Interviewer: A proline in a cysteine-rich stretch marks this site on the target, a 4Fe-4S dicluster domain-containing protein from Methanococcales.

The target sequence is: MPEHILSGIKAIVAMKLRREGKLQKEIAEYLNTNRTEISHYLQGRHPSKKVLRTSQEILNLPPQYAVRIINTLSDDKEITSRIIKALYRVEVEVEREKCILCGECLECPYGAVEMGDFGVPVVNPERCRVCGRCTSLCPTGALKLIFLKKKMEE

The starting two-helix minibinder is: AIKERIIRKFSRQFSERHEKKLKRIERILKRFFKRIKELEGKGKKGKKKIKKLIKKIEKIIKNQIKKLKEDEILIKIILKILSRLEA

Folding the sequences together gives this model.
Amino acid sequence: MPEHILSGIKAIVAMKLRREGKLQKEIAEYLNTNRTEISHYLQGRHPSKKVLRTSQEILNLPPQYAVRIINTLSDDKEITSRIIKALYRVEVEVEREKCILCGECLECPYGAVEMGDFGVPVVNPERCRVCGRCTSLCPTGALKLIFLKKKMEE
Amino acid sequence: AIKERIIRKFSRQFSERHEKKLKRIERILKRFFKRIKELEGKGKKGKKKIKKLIKKIEKIIKNQIKKLKEDEILIKIILKILSRLEA
């Protein structure tokens, strides 16, 4: 079932990327799958309508909850980060006044959090996998995920 | 079995993150209380610094309460999704 719901979310992302003009092979590479699976998503052959409806309901949630559910559905943070980044413009904001300089966020497993000037952390968006570890462990909430809707291509 | 897999994944994630947060909060609070003890008896300047440390403790507590409320909301959402899939 987690795999089925993840497939539903992948199908929704595939449809979104296709509407944005991406080729099926580009979508397959982005989602780390084959072109045949993308074709099935786009034709509505897989997954079922019940799974797609549930997946859409998850994606209609506020992004902070949707992202946490997506991250739970798979331990593969390469794929979950690609899904999340296809759906949202996401940034890690650092509110300097709340930072107590504890350094606990520097233990990021992807090396995305670095020591910045004066000990205030800086987050590298290219290395970030949007896993939420640093924001969850920050004692005061100085590190925070900020979600913006992606602009649709016209 | 499928419902159990989702519950097990969330339970493991909540448990692991909660334990790590508690150890982190404990270390920070010990450091703050040690610093407060060092500042006791150092007049107005010491009292002002103690007030700043207390404010930091309050921010930590407020943020932890906020995170617990967000976890409660997420758990309710997950249970609703699982209930719908069973139907």

Designer: All structures and binding outcomes here are computational estimates, and none has been measured. Each candidate is compared with the parent sequence, the best design so far, and its substitutions carry forward only if it improves on that parent.

Interviewer: First is Ala87 to Ile, at the binder's tail, where alanine grazes target Lys50. Is this a stronger or weaker binder?

Designer: Neither, it is predicted to be about on par. Isoleucine rests against target Met1, apparently too peripheral a contact to matter.

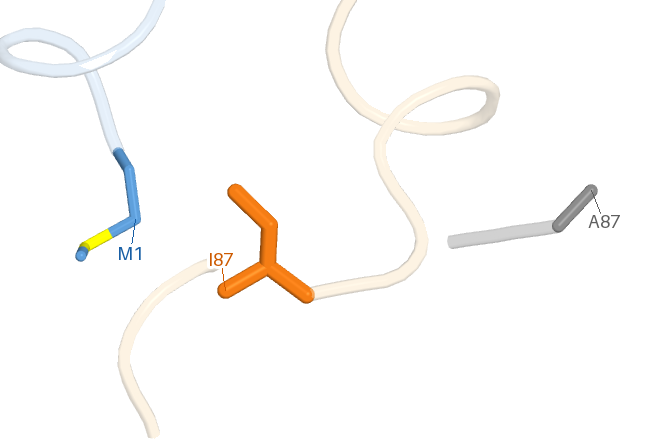
Ala87 to Ile is shown near target Met1, with the old side chain gray, the new one orange and the target blue. Dashes in these pictures mark polar contacts in a single prediction; the discussion ignores those that don't recur across predictions.

Interviewer: Lys21, in the binder's first helix, only brushes target Ser136 and Leu137. With Lys21 to Arg, does the binder become less sticky?

Designer: No, it is predicted to become far stickier, and this becomes the parent sequence. Arginine hydrogen-bonds to the Ser136 backbone and lies against Leu137. Its longer reach and broad guanidinium group probably explain the gain, even though binder Gln64 and Lys67 lose hydrogen bonds.

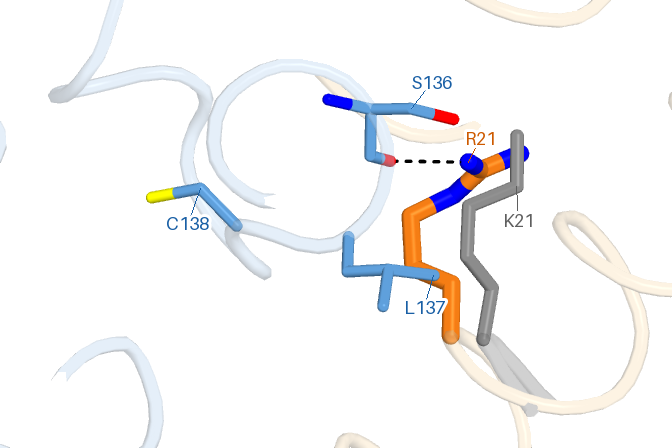
Lys21 to Arg is shown with target Ser136, Leu137 and Cys138.

Interviewer: Does Ala87 to Gly, at the tail that skims target Lys50, weaken or strengthen the association?

Designer: It does neither in the model. Glycine also just skims Lys50, suggesting that the methyl group contributes little.

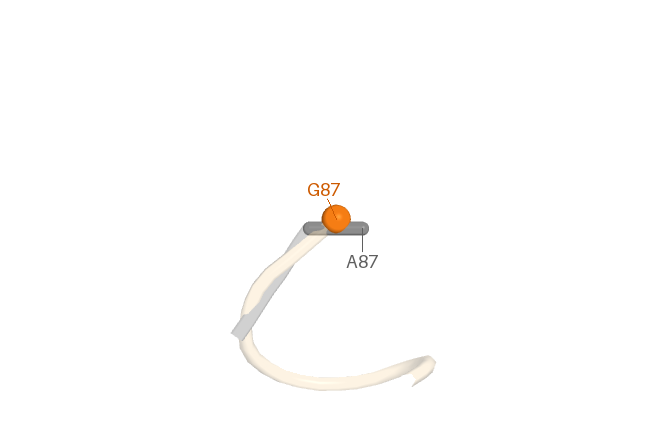
Ala87 to Gly is shown with no target residue close enough to draw.

Interviewer: Next come Arg17 to Lys, Arg27 to Tyr and Ile77 to Val. Arg17 hydrogen-bonds to the backbone of target Cys131 and Gly132, Arg27 pairs with target Glu104, and Ile77, in the second helix, touches target Leu61 and Tyr65. Does this candidate stick better?

Designer: No, predicted binding is far worse. Lys17 loses the backbone bonds, Tyr27 has no steady partner, and Val77 keeps only Leu61. Binder Arg21 also loses its hold. The missing polar contacts may be responsible, but no single substitution can be blamed.

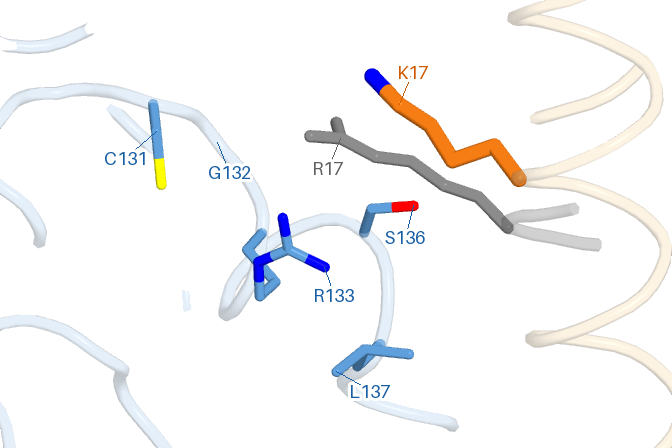
Arg17 to Lys is shown with target Cys131, Gly132 and Ser136.

Interviewer: Consider Ile28 to His, Asn63 to Thr and Lys67 to Leu. Ile28 sits against target Ile100, Cys102 and Pro139. From the second helix, Asn63 hydrogen-bonds to the target backbone at Cys138 and Pro139, and Lys67 at Thr135. Has binding improved over the parent sequence?

Designer: No, computed binding has declined. His28 bonds to target Glu104 and Thr63 to the backbone of target Thr140, but the original backbone bonds disappear, as does that of binder Arg21. The new bonds seem insufficient to replace that network.

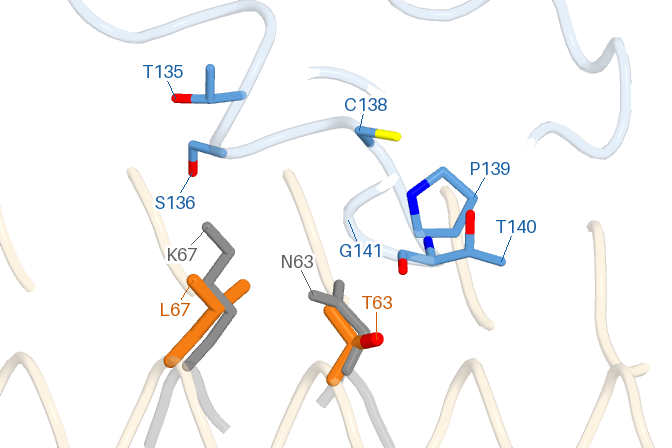
Asn63 to Thr and Lys67 to Leu are shown with target Thr135, Cys138, Pro139 and Thr140.

Interviewer: Asn63 to Leu alone changes the residue bonded to target Cys138 and Pro139. Summarise the binding consequence.

Designer: Greatly reduced binding is predicted. Leucine touches target Thr140 but, although similar in size to asparagine, its side chain cannot hydrogen-bond. That suggests the exposed backbone of this loop needs a polar partner.

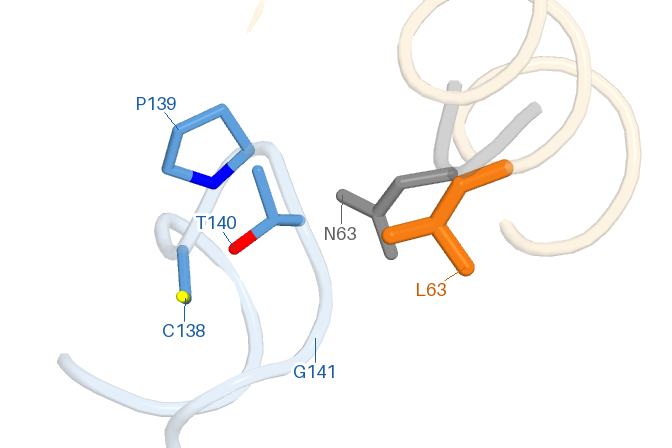
Asn63 to Leu is shown beside target Cys138, Pro139 and Thr140.

Interviewer: Now take Arg17 to Lys, Lys20 to Arg and Ile77 to Leu. Arg17 bonds to target Cys131 and Gly132, Lys20 touches target Leu137 near Arg133, and Ile77 meets target Leu61 and Tyr65. Stronger or weaker?

Designer: Weaker, by prediction. Leu77 keeps both partners, but Arg20 has no stable contact, and Lys17 gives up its bonds and sits near the positive target Arg68. Binder Arg21 disengages again, so disruption along the first helix is a plausible cause.

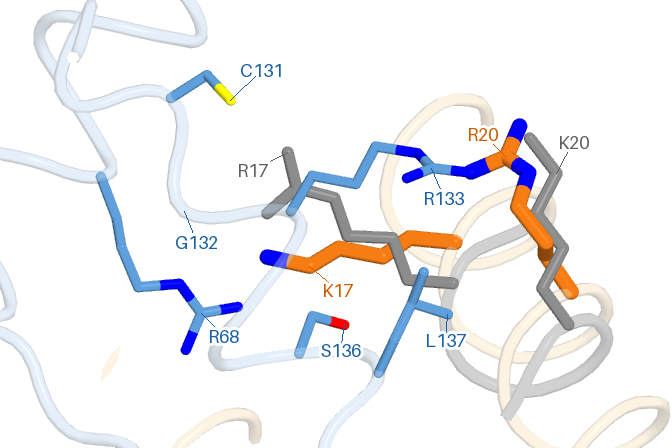
Arg17 to Lys and Lys20 to Arg are shown with target Arg68, Cys131, Gly132 and Leu137.

Interviewer: Another candidate combines Ile2 to Glu, Lys59 to Leu and Leu85 to Tyr. Ile2 touches target Met1, Lys59 meets target Thr140 and the Glu97 backbone, and Leu85 contacts target Lys50. Does the binder become less sticky?

Designer: No, it is modelled as stickier, and all three join Arg21 in the parent sequence. Glu2 lies against target His4 and Ile5, bonding to the latter's backbone. Leu59 contacts target Lys98 and Thr140, while Tyr85 spreads across target Ile5, Lys50, Val51 and Thr54. The larger ring may fill that surface better, though the credit belongs to the group.

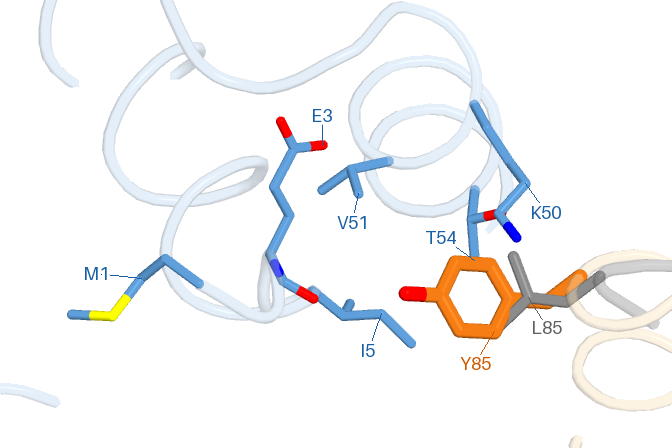
Leu85 to Tyr is shown among target Ile5, Lys50, Val51 and Thr54.

Interviewer: What about Lys9 to Arg, Ile28 to His and Ile78 to Leu? Lys9 pairs with target Asp75, Ile28 covers target Ile100, Cys102 and Pro139, and Ile78 touches target Ile69. Does the association weaken or strengthen?

Designer: It is expected to do neither. Arg9 keeps the salt bridge and adds a backbone bond to target Thr72, His28 trades Ile100 for a bond to target Glu104, and Leu78 retains Ile69. Binder Arg17 loses some contacts, so gains and losses may cancel.

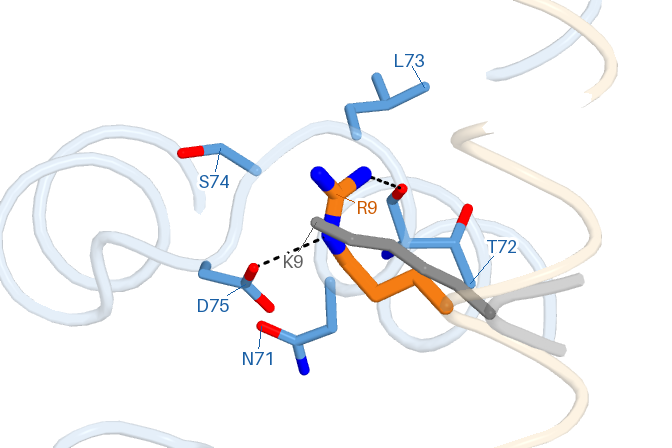
Lys9 to Arg is shown with target Thr72, Ser74 and Asp75.

Interviewer: Asp71, in the binder's second helix, forms a salt bridge with target Arg68. Does Asp71 to Ala make it stick better?

Designer: No, predicted binding stays roughly where it is. Alanine makes no lasting contact. The bridge may be worth little, as is common when water competes for charged groups.

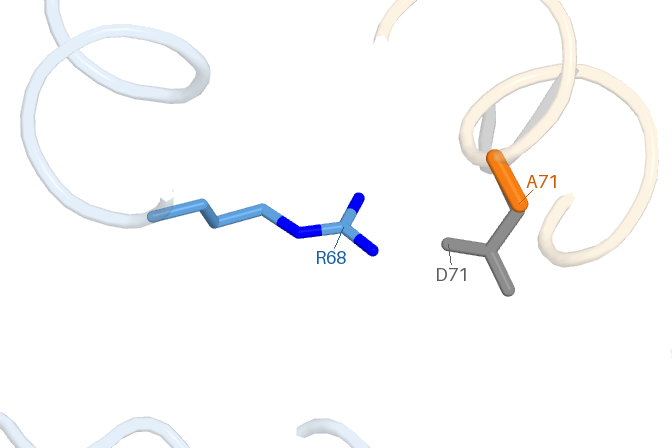
Asp71 to Ala is shown opposite target Arg68.

Interviewer: Binder Leu59 rests on target Lys98 and Thr140. Has binding improved with Leu59 to Pro?

Designer: No, it has declined in the model. Proline holds neither partner, and binder Lys56 leaves target Ile100. Lacking a backbone amide hydrogen, proline probably also disturbs the second helix.

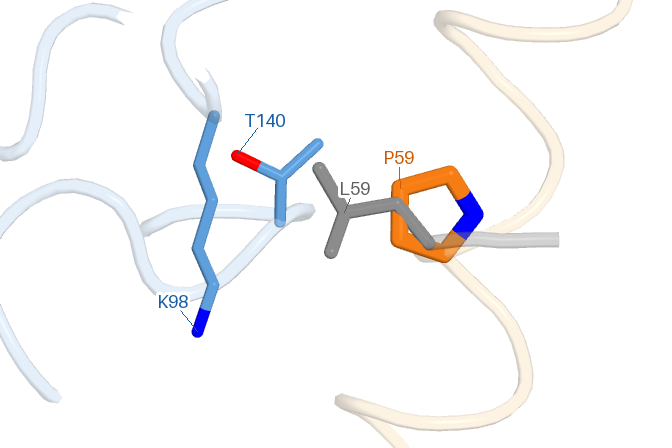
Leu59 to Pro is shown with target Lys98 and Thr140.

Interviewer: Binder Leu74 nestles against target Tyr65, Arg68 and Ile69. Summarise the consequence of Leu74 to Ile.

Designer: Essentially unaltered binding is predicted. Isoleucine loses Arg68 but keeps Tyr65 and Ile69, so this hydrophobic patch seems to accept either shape.

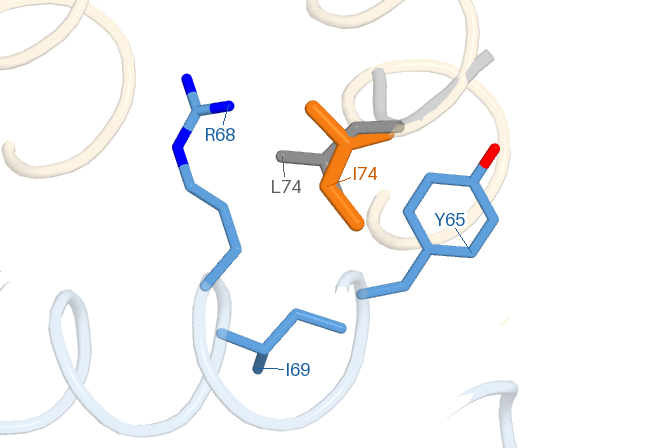
Leu74 to Ile is shown against target Tyr65, Arg68 and Ile69.

Interviewer: Take Lys9 to Arg, Lys20 to Glu and Arg24 to Lys. Lys9 pairs with target Asp75, Lys20 with target Glu107, and Arg24 with target Glu104 and Glu107. Is this binder stronger or weaker?

Designer: Neither, it is computed to be about level. Arg9 and Lys24 preserve those salt bridges. Glu20 now pairs with target Arg133 but sits near the like-charged Glu107. Between opposite target charges, reversing position 20 probably just exchanges one attraction and repulsion for another.

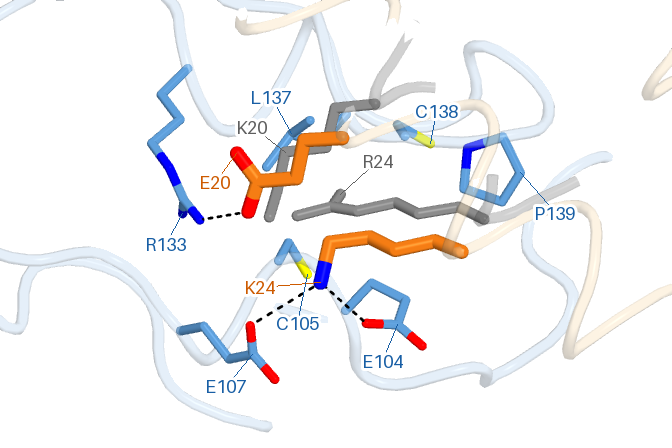
Arg24 to Lys and Lys20 to Glu are shown with target Glu104, Glu107 and Arg133.

Interviewer: With Asn63 to Lys, replacing the amide bonded to target Cys138 and Pro139, does the binder become less sticky?

Designer: Yes, less sticky, according to the prediction. Lysine lies along target Thr140 and Gly141 without either backbone bond. It can donate hydrogen bonds, so asparagine's length and geometry appear to matter as well as its polarity.

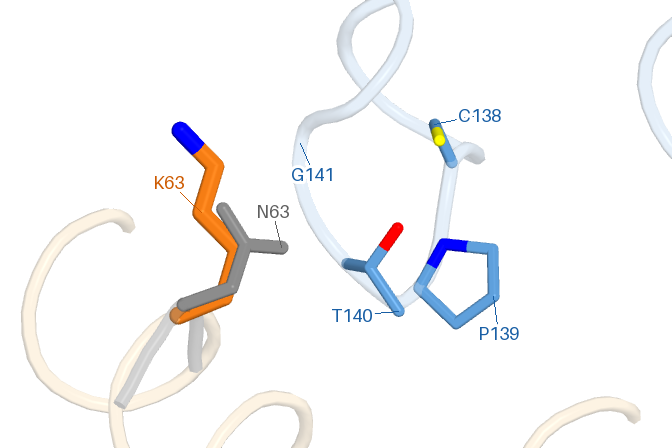
Asn63 to Lys is shown beside target Cys138, Pro139, Thr140 and Gly141.

Interviewer: Next are Arg27 to His, Ile73 to Tyr and Ile81 to Tyr. Arg27 pairs with target Glu104, Ile73 touches target Tyr65, and Ile81 meets target Glu57, Ile58 and Leu61. Do they weaken or strengthen the association?

Designer: They weaken the modelled association. His27 loses the salt bridge, Tyr73 keeps Tyr65, and Tyr81 exchanges Leu61 for target Thr54. Both candidates lacking Arg27 fare worse, hinting that its charge helps, though neither isolates it.

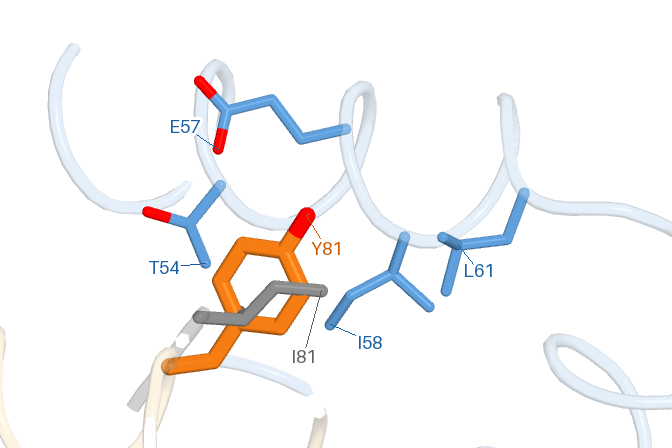
Ile81 to Tyr is shown with target Thr54, Glu57, Ile58 and Leu61.

Interviewer: Consider Phe10 to Met, Arg17 to Ala and Ile77 to Thr. Phe10 touches target Thr72, Arg17 bonds to target Cys131 and Gly132, and Ile77 contacts target Leu61 and Tyr65. Does this candidate stick better?

Designer: No, predicted binding stays about the same. Met10 keeps Thr72, Ala17 loses the bonds, and Thr77 retains only Leu61. New contacts from binder Lys9, Gln13 and Ile78 may compensate. Arg17 is dispensable here, so its lost bonds alone may not explain the earlier declines with lysine.

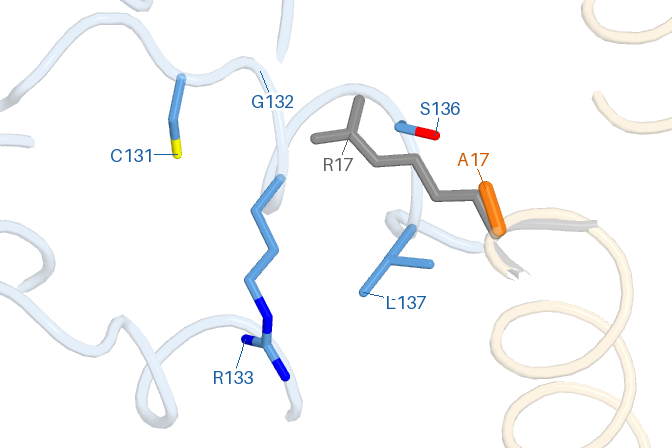
Arg17 to Ala is shown with target Cys131, Gly132, Arg133 and Leu137.

Interviewer: Which design is best overall?

Designer: The one carrying Ile2 to Glu, Lys21 to Arg, Lys59 to Leu and Leu85 to Tyr. It is predicted to bind far better than the start, with a confidently modelled interface.

Its sequence is: AEKERIIRKFSRQFSERHEKRLKRIERILKRFFKRIKELEGKGKKGKKKIKKLIKKIELIIKNQIKKLKEDEILIKIILKILSRYEA

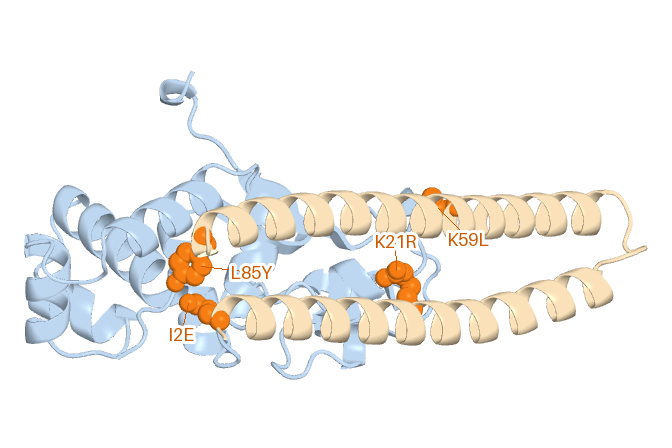
The final complex shows the target in pale blue and the binder in pale orange, with the substituted side chains as orange spheres.

Interviewer: What does this target want from a binder?

Designer: The predictions chiefly favor hydrogen bonds to the target backbone from Ser136 to Pro139, supplied by binder Arg21 and Asn63. Single substitutions support both choices. They also favor binder Glu2, Leu59 and Tyr85 as a set and, less certainly, positive side chains at binder positions 24 and 27 facing target Glu104. Medium-sized hydrophobic residues at binder positions 74, 78 and 81 cover the target surface from Ile58 to Ile69, with leucine and isoleucine apparently interchangeable at 74 and 78.

Binder positions 71 and 87 tolerate the substitutions tried. The predictions argue against replacing Asn63, putting proline at helical position 59, or combining substitutions that pull Arg21 off the target backbone.